LolA, a bacterial protein that ferries lipoproteins across the periplasm, presents a broad, largely nonpolar site built from β-strands and helices. Polar and charged groups lie among its aliphatic and aromatic side chains. A binder here faces the problem of covering an uneven greasy surface while leaving those groups either a partner or access to water.

The target sequence is: MTIRIFTIFLLLLFTATYGYSQDSQISEKTRTDLNAVLSRLEKNMSGIKTIKTDFIQEKELAVFKQKIVLKGSVYIEKPSRLAWHVYSPVKYVMIMSEDTISQWDEDTGRVQKISLSKNPAFEAVIGQMSIWFSGSYSSLLKDYEISLLREKPASLKFTPKPATLAGNVIKSVTVDFRKDEQYINRIFIEEKGGDTTSLLFVNTRLNIPLEASAWKAGPSKE

The starting design is a 64-residue minibinder with two helices: MKKKLTPEEKEKKQKRLYTLAVILQVLIFFFMIAGGSEDGKEVLKAYNETSKERYEIAKELKEN

This is the structural model for those sequences.
């Protein structure tokens, strides 16, 4: 008799954690405050050391009204390792590490390596590629105008400032965050030429061990 | 009168098109991050050349 009542109360107690969600509505600010949102994102994401996520990428070619769908996985090990694997419709791998970028594609069949000590622009990329996945977005304010499209869960629009090199290619980047704001849900990119990219992250796992195969550039497997 | 592609040639060009789309996406990520970098001329040149090749292949495939 008492066990049934106790079980029901335990389930209700677990569901009663809803209160923290209402408090996180940060709508206590009657006005949108970008800096408060950026600080919240950085705090929520700073405890994430590893990420494994699948993605579905849709690239729309404006001139031809064609859509290309790519599927793959991203692996991130902070502070300095990122692996980008495309499985469909072609196979491609890019591995960024402390001092190299390695890439392989099935079209050439060869692994190519770029030394970061000889390529300062690429060295900056490794530190900043992790920014998009770690929440340190305030560091982008010098190169981007950042607009708050939605306060919770956050949605941010990044527009390259005039005279930046990014501005020659990119019109805007929009980032939609997960409800828990520990990782990105979707990225939408508009290019100056009218092409668009929608990148959806699915099956995201945080703070798990990453398999050794994540860090292999080459034809060996899956 | 233009040359008709064989099925094998179409498949090879389709794979190249998809590979270039991935390479262009990587280059876009570099621009997202290196937005203020003065060393971006070579990256911009690579982007323009890759984009031109993609455009020509897509056009050829559409016409066949």
């Amino acid at each position: 008799m008492t066990i049934r009542i106790f079980t029901i109360f335990l389930l209700l107690l677990f569901t009663a954690t809803y209160g923290y969600s209402q408090d996180s509505q940060i709508s206590e600010k009657t006005r949108t405050d970008l800096n408060a949102v950026l600080s919240r994102l950085e705090k929520n994401m700073s405890g994430i050391k590893t990420i494994k996520t699948d993605f579905i990428q849709e690239k729309e070619l404006a001139v031809f009204k064609q859509k290309i769908v790519l599927k793959g996985s991203v692996y991130i090990e902070k502070p300095s390792r990122l692996a980008w694997h495309v499985y469909s419709p072609v196979k491609y791998v890019m591995i960024m590490s402390e001092d190299t970028i390695s890439q392989w594609d099935e079209d050439t069949g060869r692994v190519q390596k770029i030394s970061l000590s000889k390529n300062p622009a690429f060295e900056a990329v490794i530190g900043q590629m992790s920014i998009w996945f770690s929440g340190s977005y305030s560091s982008l304010l010098k190169d981007y105008e950042i607009s708050l499209l939605r306060e919770k869960p956050a949605s941010l629009k990044f527009t390259p400032k005039p005279a930046t090199l990014a501005g020659n290619v990119i019109k805007s980047v929009t980032v939609d965050f997960r409800k828990d704001e520990q990782y990105i849900n979707r990225i939408f990119i508009e290019e100056k030429g009218g092409d668009t990219t929608s990148l959806l992250f699915v099956n995201t796992r945080l703070n798990i061990p990453l398999e050794a195969s994540a860090w292999k550039a080459g034809p060996s497997k899956e | 009168m233009k040359k008709k592609l064989t099925p094998e040639e179409k498949e090879k060009k389709q794979k190249r098109l998809y590979t270039l789309a991935v390479i262009l996406q990587v280059l876009i990520f570099f621009f997202m991050i290196a937005g203020g970098s003065e060393d971006g001329k070579e990256v911009l040149k690579a982007y323009n050349e890759t984009s031109k090749e993609r455009y020509e292949i897509a056009k050829e495939l559409k016409e066949n």

All structures and binding outcomes described here are computed predictions, not measurements. In the starting complex, the binder's first helix supplies most of the contacts, and its second helix reaches across to target F64. Each variant makes one edit to the running best, which at first is the starting design.

The first variant, A34T, alters an alanine at the end of the first helix that has no consistent contact with the target. It scores level with the starting design and is not kept. The threonine only grazes target A121 and V125, probably covering too little surface to matter.

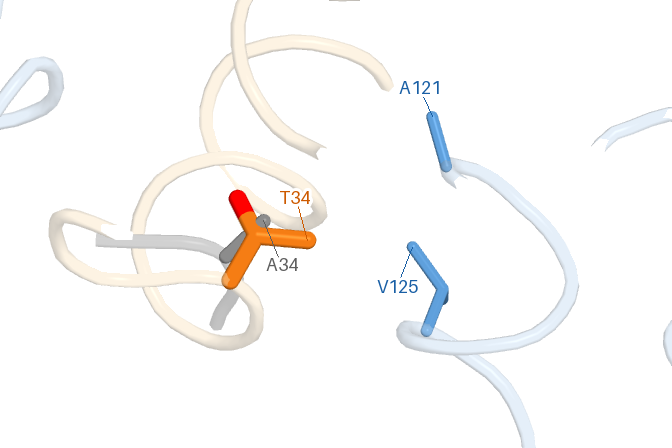
A34T is shown with the old side chain in gray, the new one in orange, and target A121 and V125 in blue. These views use one predicted model apiece and draw its polar contacts as dashes; the discussion ignores those that don't recur across predictions.

T19G removes a first-helix side chain that rests against target D105. Predicted binding is essentially unchanged, and the threonine stays. Glycine has no lasting contact, and the salt bridge from binder R16 to target D107 is among the interactions lost. Binder L17 and A21 meanwhile settle against target I68, which may help to compensate.

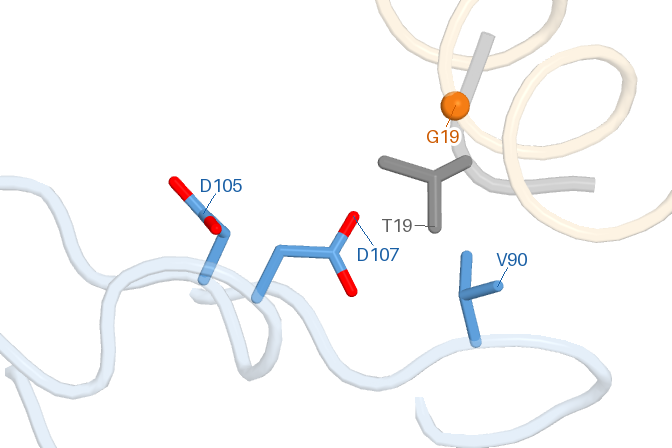
T19G is shown with target V90, D105 and D107.

M32Y replaces a methionine, late in the first helix, that nestles among target W132, I170 and V173 while its backbone hydrogen-bonds to target Y144. The edit is expected to hurt and is dropped. Tyrosine retains the backbone bond but, of those three neighbors, packs only against V173. The binder shifts, and its G35 loses a backbone hydrogen bond to target L165. The rigid, hydroxyl-bearing ring is probably too bulky for this pocket.

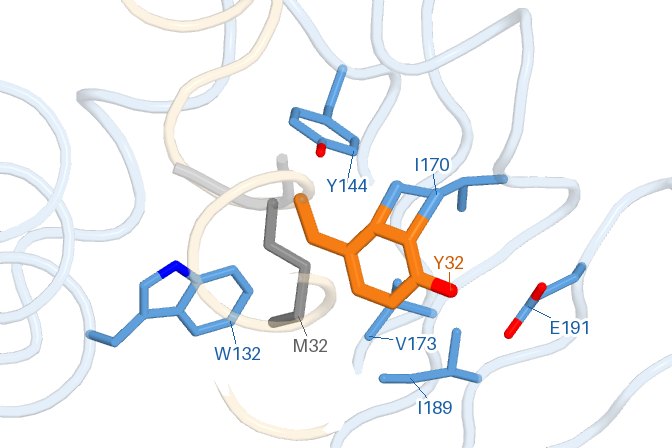
M32Y is shown among target W132, Y144, I170 and V173.

K59A shortens a lysine in the binder's second helix that lies against target F64. The variant scores about the same as the running best and is set aside. Alanine still reaches the target's ring, suggesting that this contact needs neither the length of lysine nor its charge.

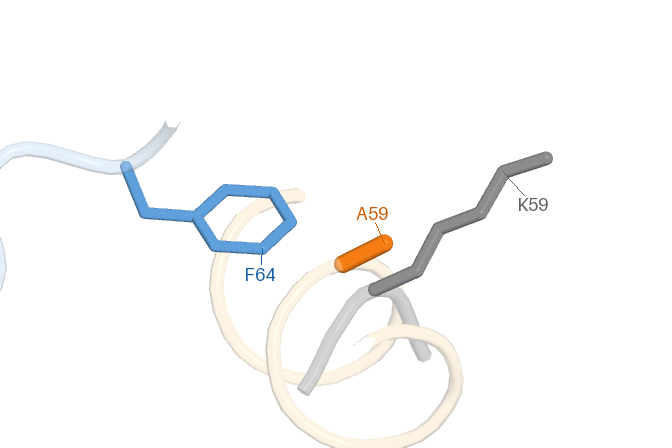
The binder edit K59A is shown beside target F64.

K62R exchanges one basic residue for another near the end of the second helix, where the lysine just brushes target F64. Predicted binding holds steady, so the starting design remains the running best. Arginine lies more fully against that ring, but this alone appears to be worth little.

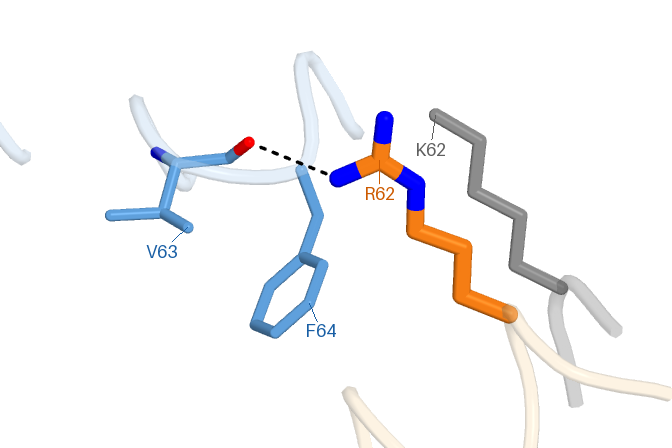
K62R is shown with target V63 and F64.

K62F puts an aromatic ring in place of the same lysine, with its glancing contact to target F64. This variant scores above the starting design and becomes the running best. The phenylalanine packs against both target F64 and Q66, and binder E63 also comes to rest on F64. In this pose, the wider contact at the end of the helix plausibly accounts for the gain.

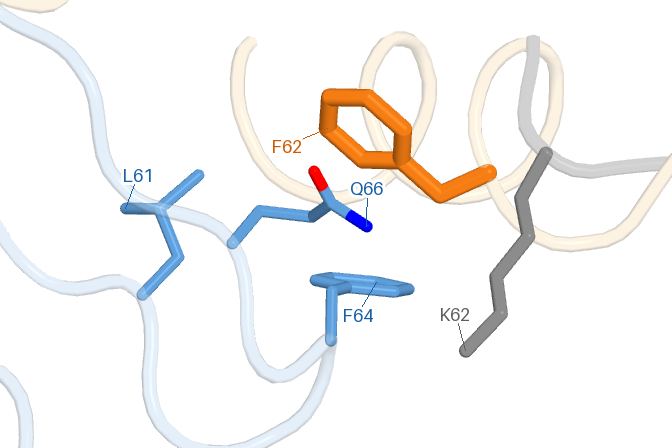
K62F is shown with target L61, F64 and Q66.

Y47H changes a second-helix tyrosine that leans on target V169 and hydrogen-bonds to target E191. Predicted binding is weaker, and the tyrosine is retained. Histidine scarcely reaches either partner, and binder F30 loses its contact with target F122. Tyrosine seems to have the length needed to cover a nonpolar side chain while presenting a hydroxyl to the nearby carboxylate.

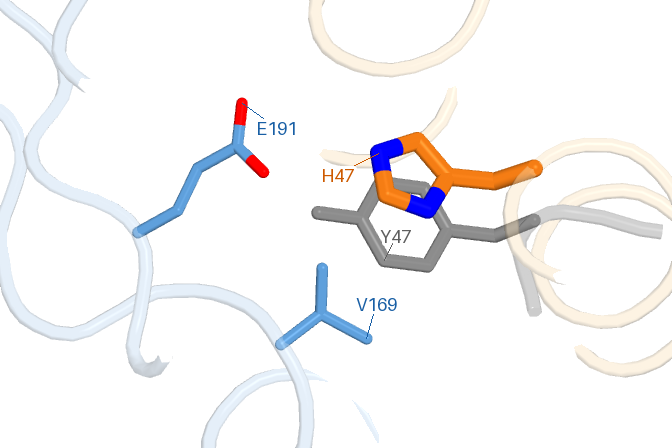
Y47H is shown with target V169 and E191.

M32I returns to the methionine held among target W132, I170 and V173. The edit is expected to be neutral and is not adopted. Isoleucine preserves these contacts and the backbone bond to target Y144, and it also meets target I189. Set beside the tyrosine result, this suggests a pocket that accepts aliphatic side chains of moderate size, whether straight or branched.

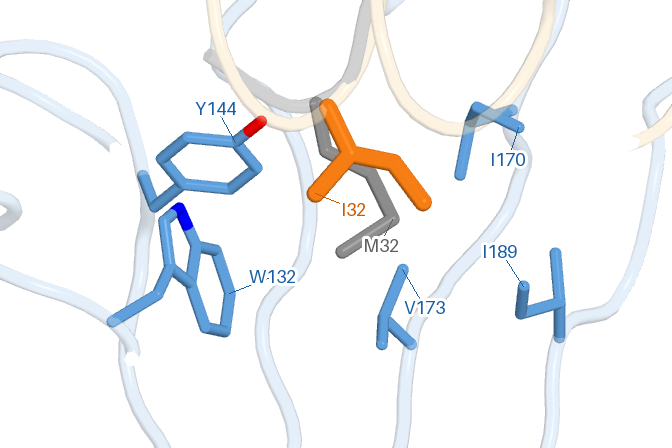
M32I is shown among target W132, Y144, I170, V173 and I189.

A21T enlarges a first-helix alanine that sits at the edge of contact with target K59, I68 and L70. Predicted binding is stronger, and the edit joins K62F in the running best. Threonine packs against target K59 and I68, probably filling space over the strands that a methyl group leaves open. The gain comes despite some lost packing elsewhere, including that of binder M32 against target W132.

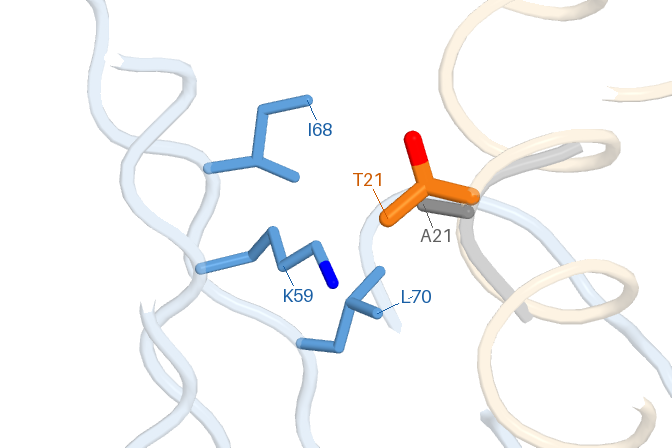
A21T is shown with target K59, I68 and L70.

F62D substitutes a small acidic residue for the phenylalanine that lies on target F64 and Q66. The variant scores on a par with the running best, which keeps its phenylalanine. Aspartate holds only the F64 contact, but the binder repositions, its Q25 gaining a hydrogen bond to target K59 and its V26 meeting target Y92. These additions may offset the missing ring, so an aromatic residue at position 62 is evidently not required once T21 is present.

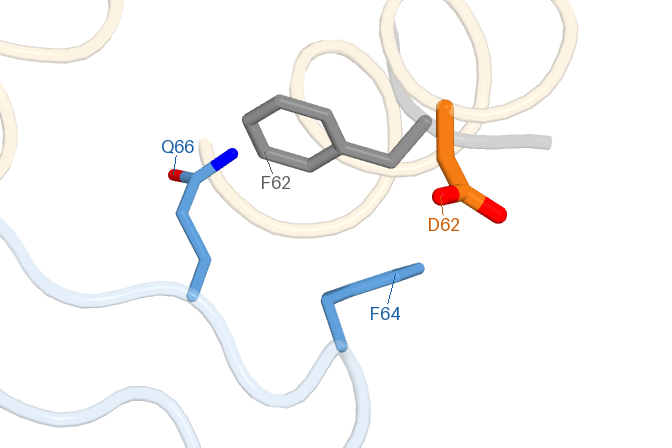
F62D is shown with target F64 and Q66.

E49V replaces a second-helix glutamate that has no regular partner on the target. Predicted binding is much the same, and the edit is left behind. Valine finds no partner either, so its nonpolar surface presumably adds nothing to the interface.

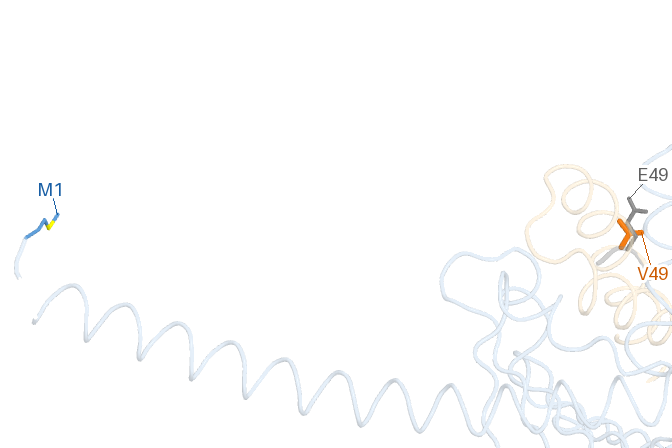
E49V is shown with target M1.

F31L trades an aromatic side chain for an aliphatic one in the first helix, where the phenylalanine contacts target L165 and V169. The edit is expected to help and is carried forward, making the running best A21T/F31L/K62F. Leucine itself keeps only the V169 contact, but binder Q25, V26 and F29 gain packing against target Q57, Y92 and L199, respectively. The smaller residue may let the rest of the helix sit more closely on the strands.

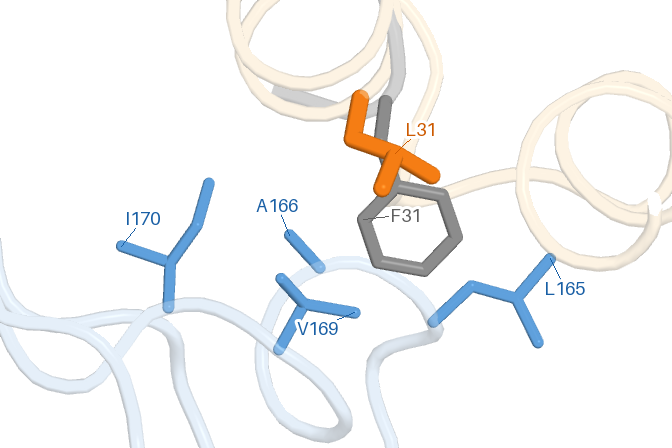
F31L is shown with target L165, A166, V169 and I170.

Q25I removes a first-helix amide that hydrogen-bonds to target Q57 and T197. The variant scores neither clearly above nor below the running best, and the glutamine stays. Isoleucine packs against the same two residues without bonding to them, while a few contacts come and go elsewhere. Because an amide must shed water to form interfacial hydrogen bonds, nonpolar packing may be a roughly even trade.

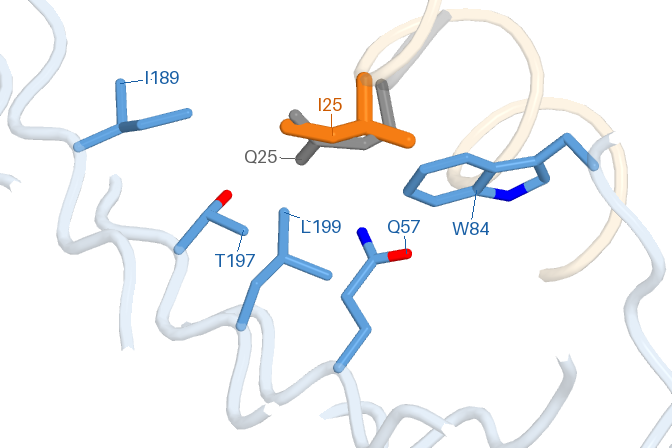
Q25I is shown with target Q57, W84, I189, T197 and L199.

E63K reverses the charge of a residue in the binder's C-terminal tail that touches target F64. No appreciable change in binding is predicted, and the edit is not taken up. The lysine makes no persistent contact, which suggests that the glutamate's touch on the ring contributes little.

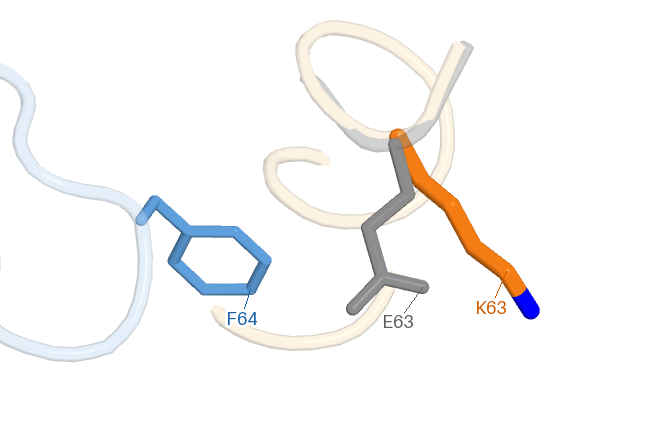
E63K is shown with target F64.

Y18L replaces a first-helix tyrosine that spans target I68, P89 and V90. This variant scores below the running best and is discarded. Leucine reaches the same three residues, so its list of partners does not explain the result. A broad, flat ring may cover them more fully or steady the binder, since without it binder L17, F62 and E63 lose contact with target I68, Q66 and F64, respectively.

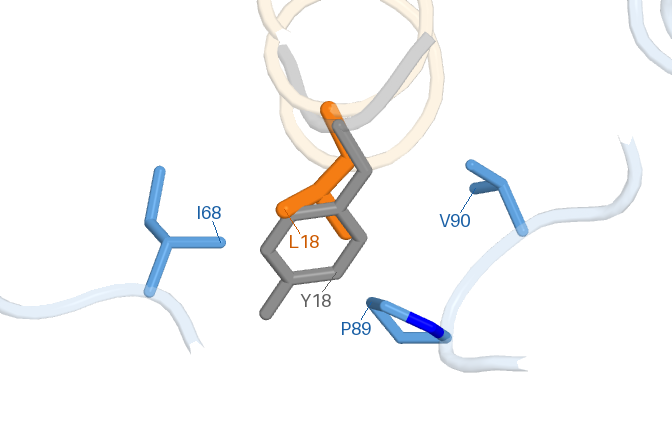
Y18L is shown with target I68, P89 and V90.

V43L lengthens a second-helix valine that only skims target F122. Predicted binding stays about where it is, and the valine is kept. Leucine does pack against the ring, but the added contact appears too modest to register.

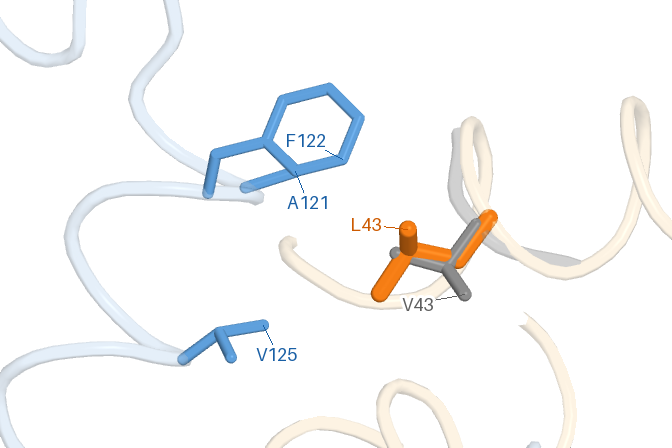
V43L is shown with target A121, F122 and V125.

The best design overall is A21T/F31L/K62F, which scores far above the starting design and has a confidently predicted interface. Its sequence is: MKKKLTPEEKEKKQKRLYTLTVILQVLIFFLMIAGGSEDGKEVLKAYNETSKERYEIAKELFEN

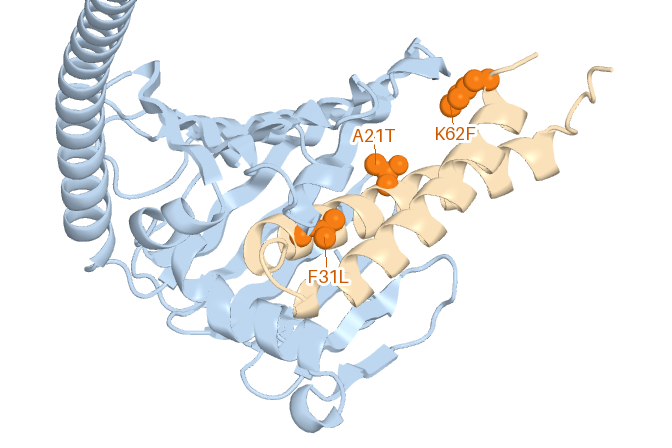
The final complex is shown with the target in pale blue, the binder in pale orange, and the side chains changed by A21T/F31L/K62F as orange spheres.

For this site on LolA, the predictions favor a mostly nonpolar helix with side chains sized to their surroundings. Binder V22, V26, I28, F29, F30 and I33 form much of the modelled interface, although no variant tests them. Along the same helix, the preferred residues are tyrosine over leucine at 18, threonine over alanine at 21, and leucine over phenylalanine at 31. Position 32 takes a medium-sized nonpolar residue such as methionine or isoleucine, while position 25 accepts either hydrogen-bonding glutamine or nonpolar isoleucine.

On the second helix, the predictions favor a tyrosine at 47 that links target V169 and E191, together with packing around target F64. Phenylalanine at 62 is preferred to lysine, though aspartate serves about as well in a shifted pose. The substitutions tried at binder positions 19, 34, 43, 49, 59 and 63 make little predicted difference. The changes to avoid are crowding the pocket at position 32 with a tyrosine ring and exchanging the tyrosines at 18 and 47 for smaller side chains like those tried here.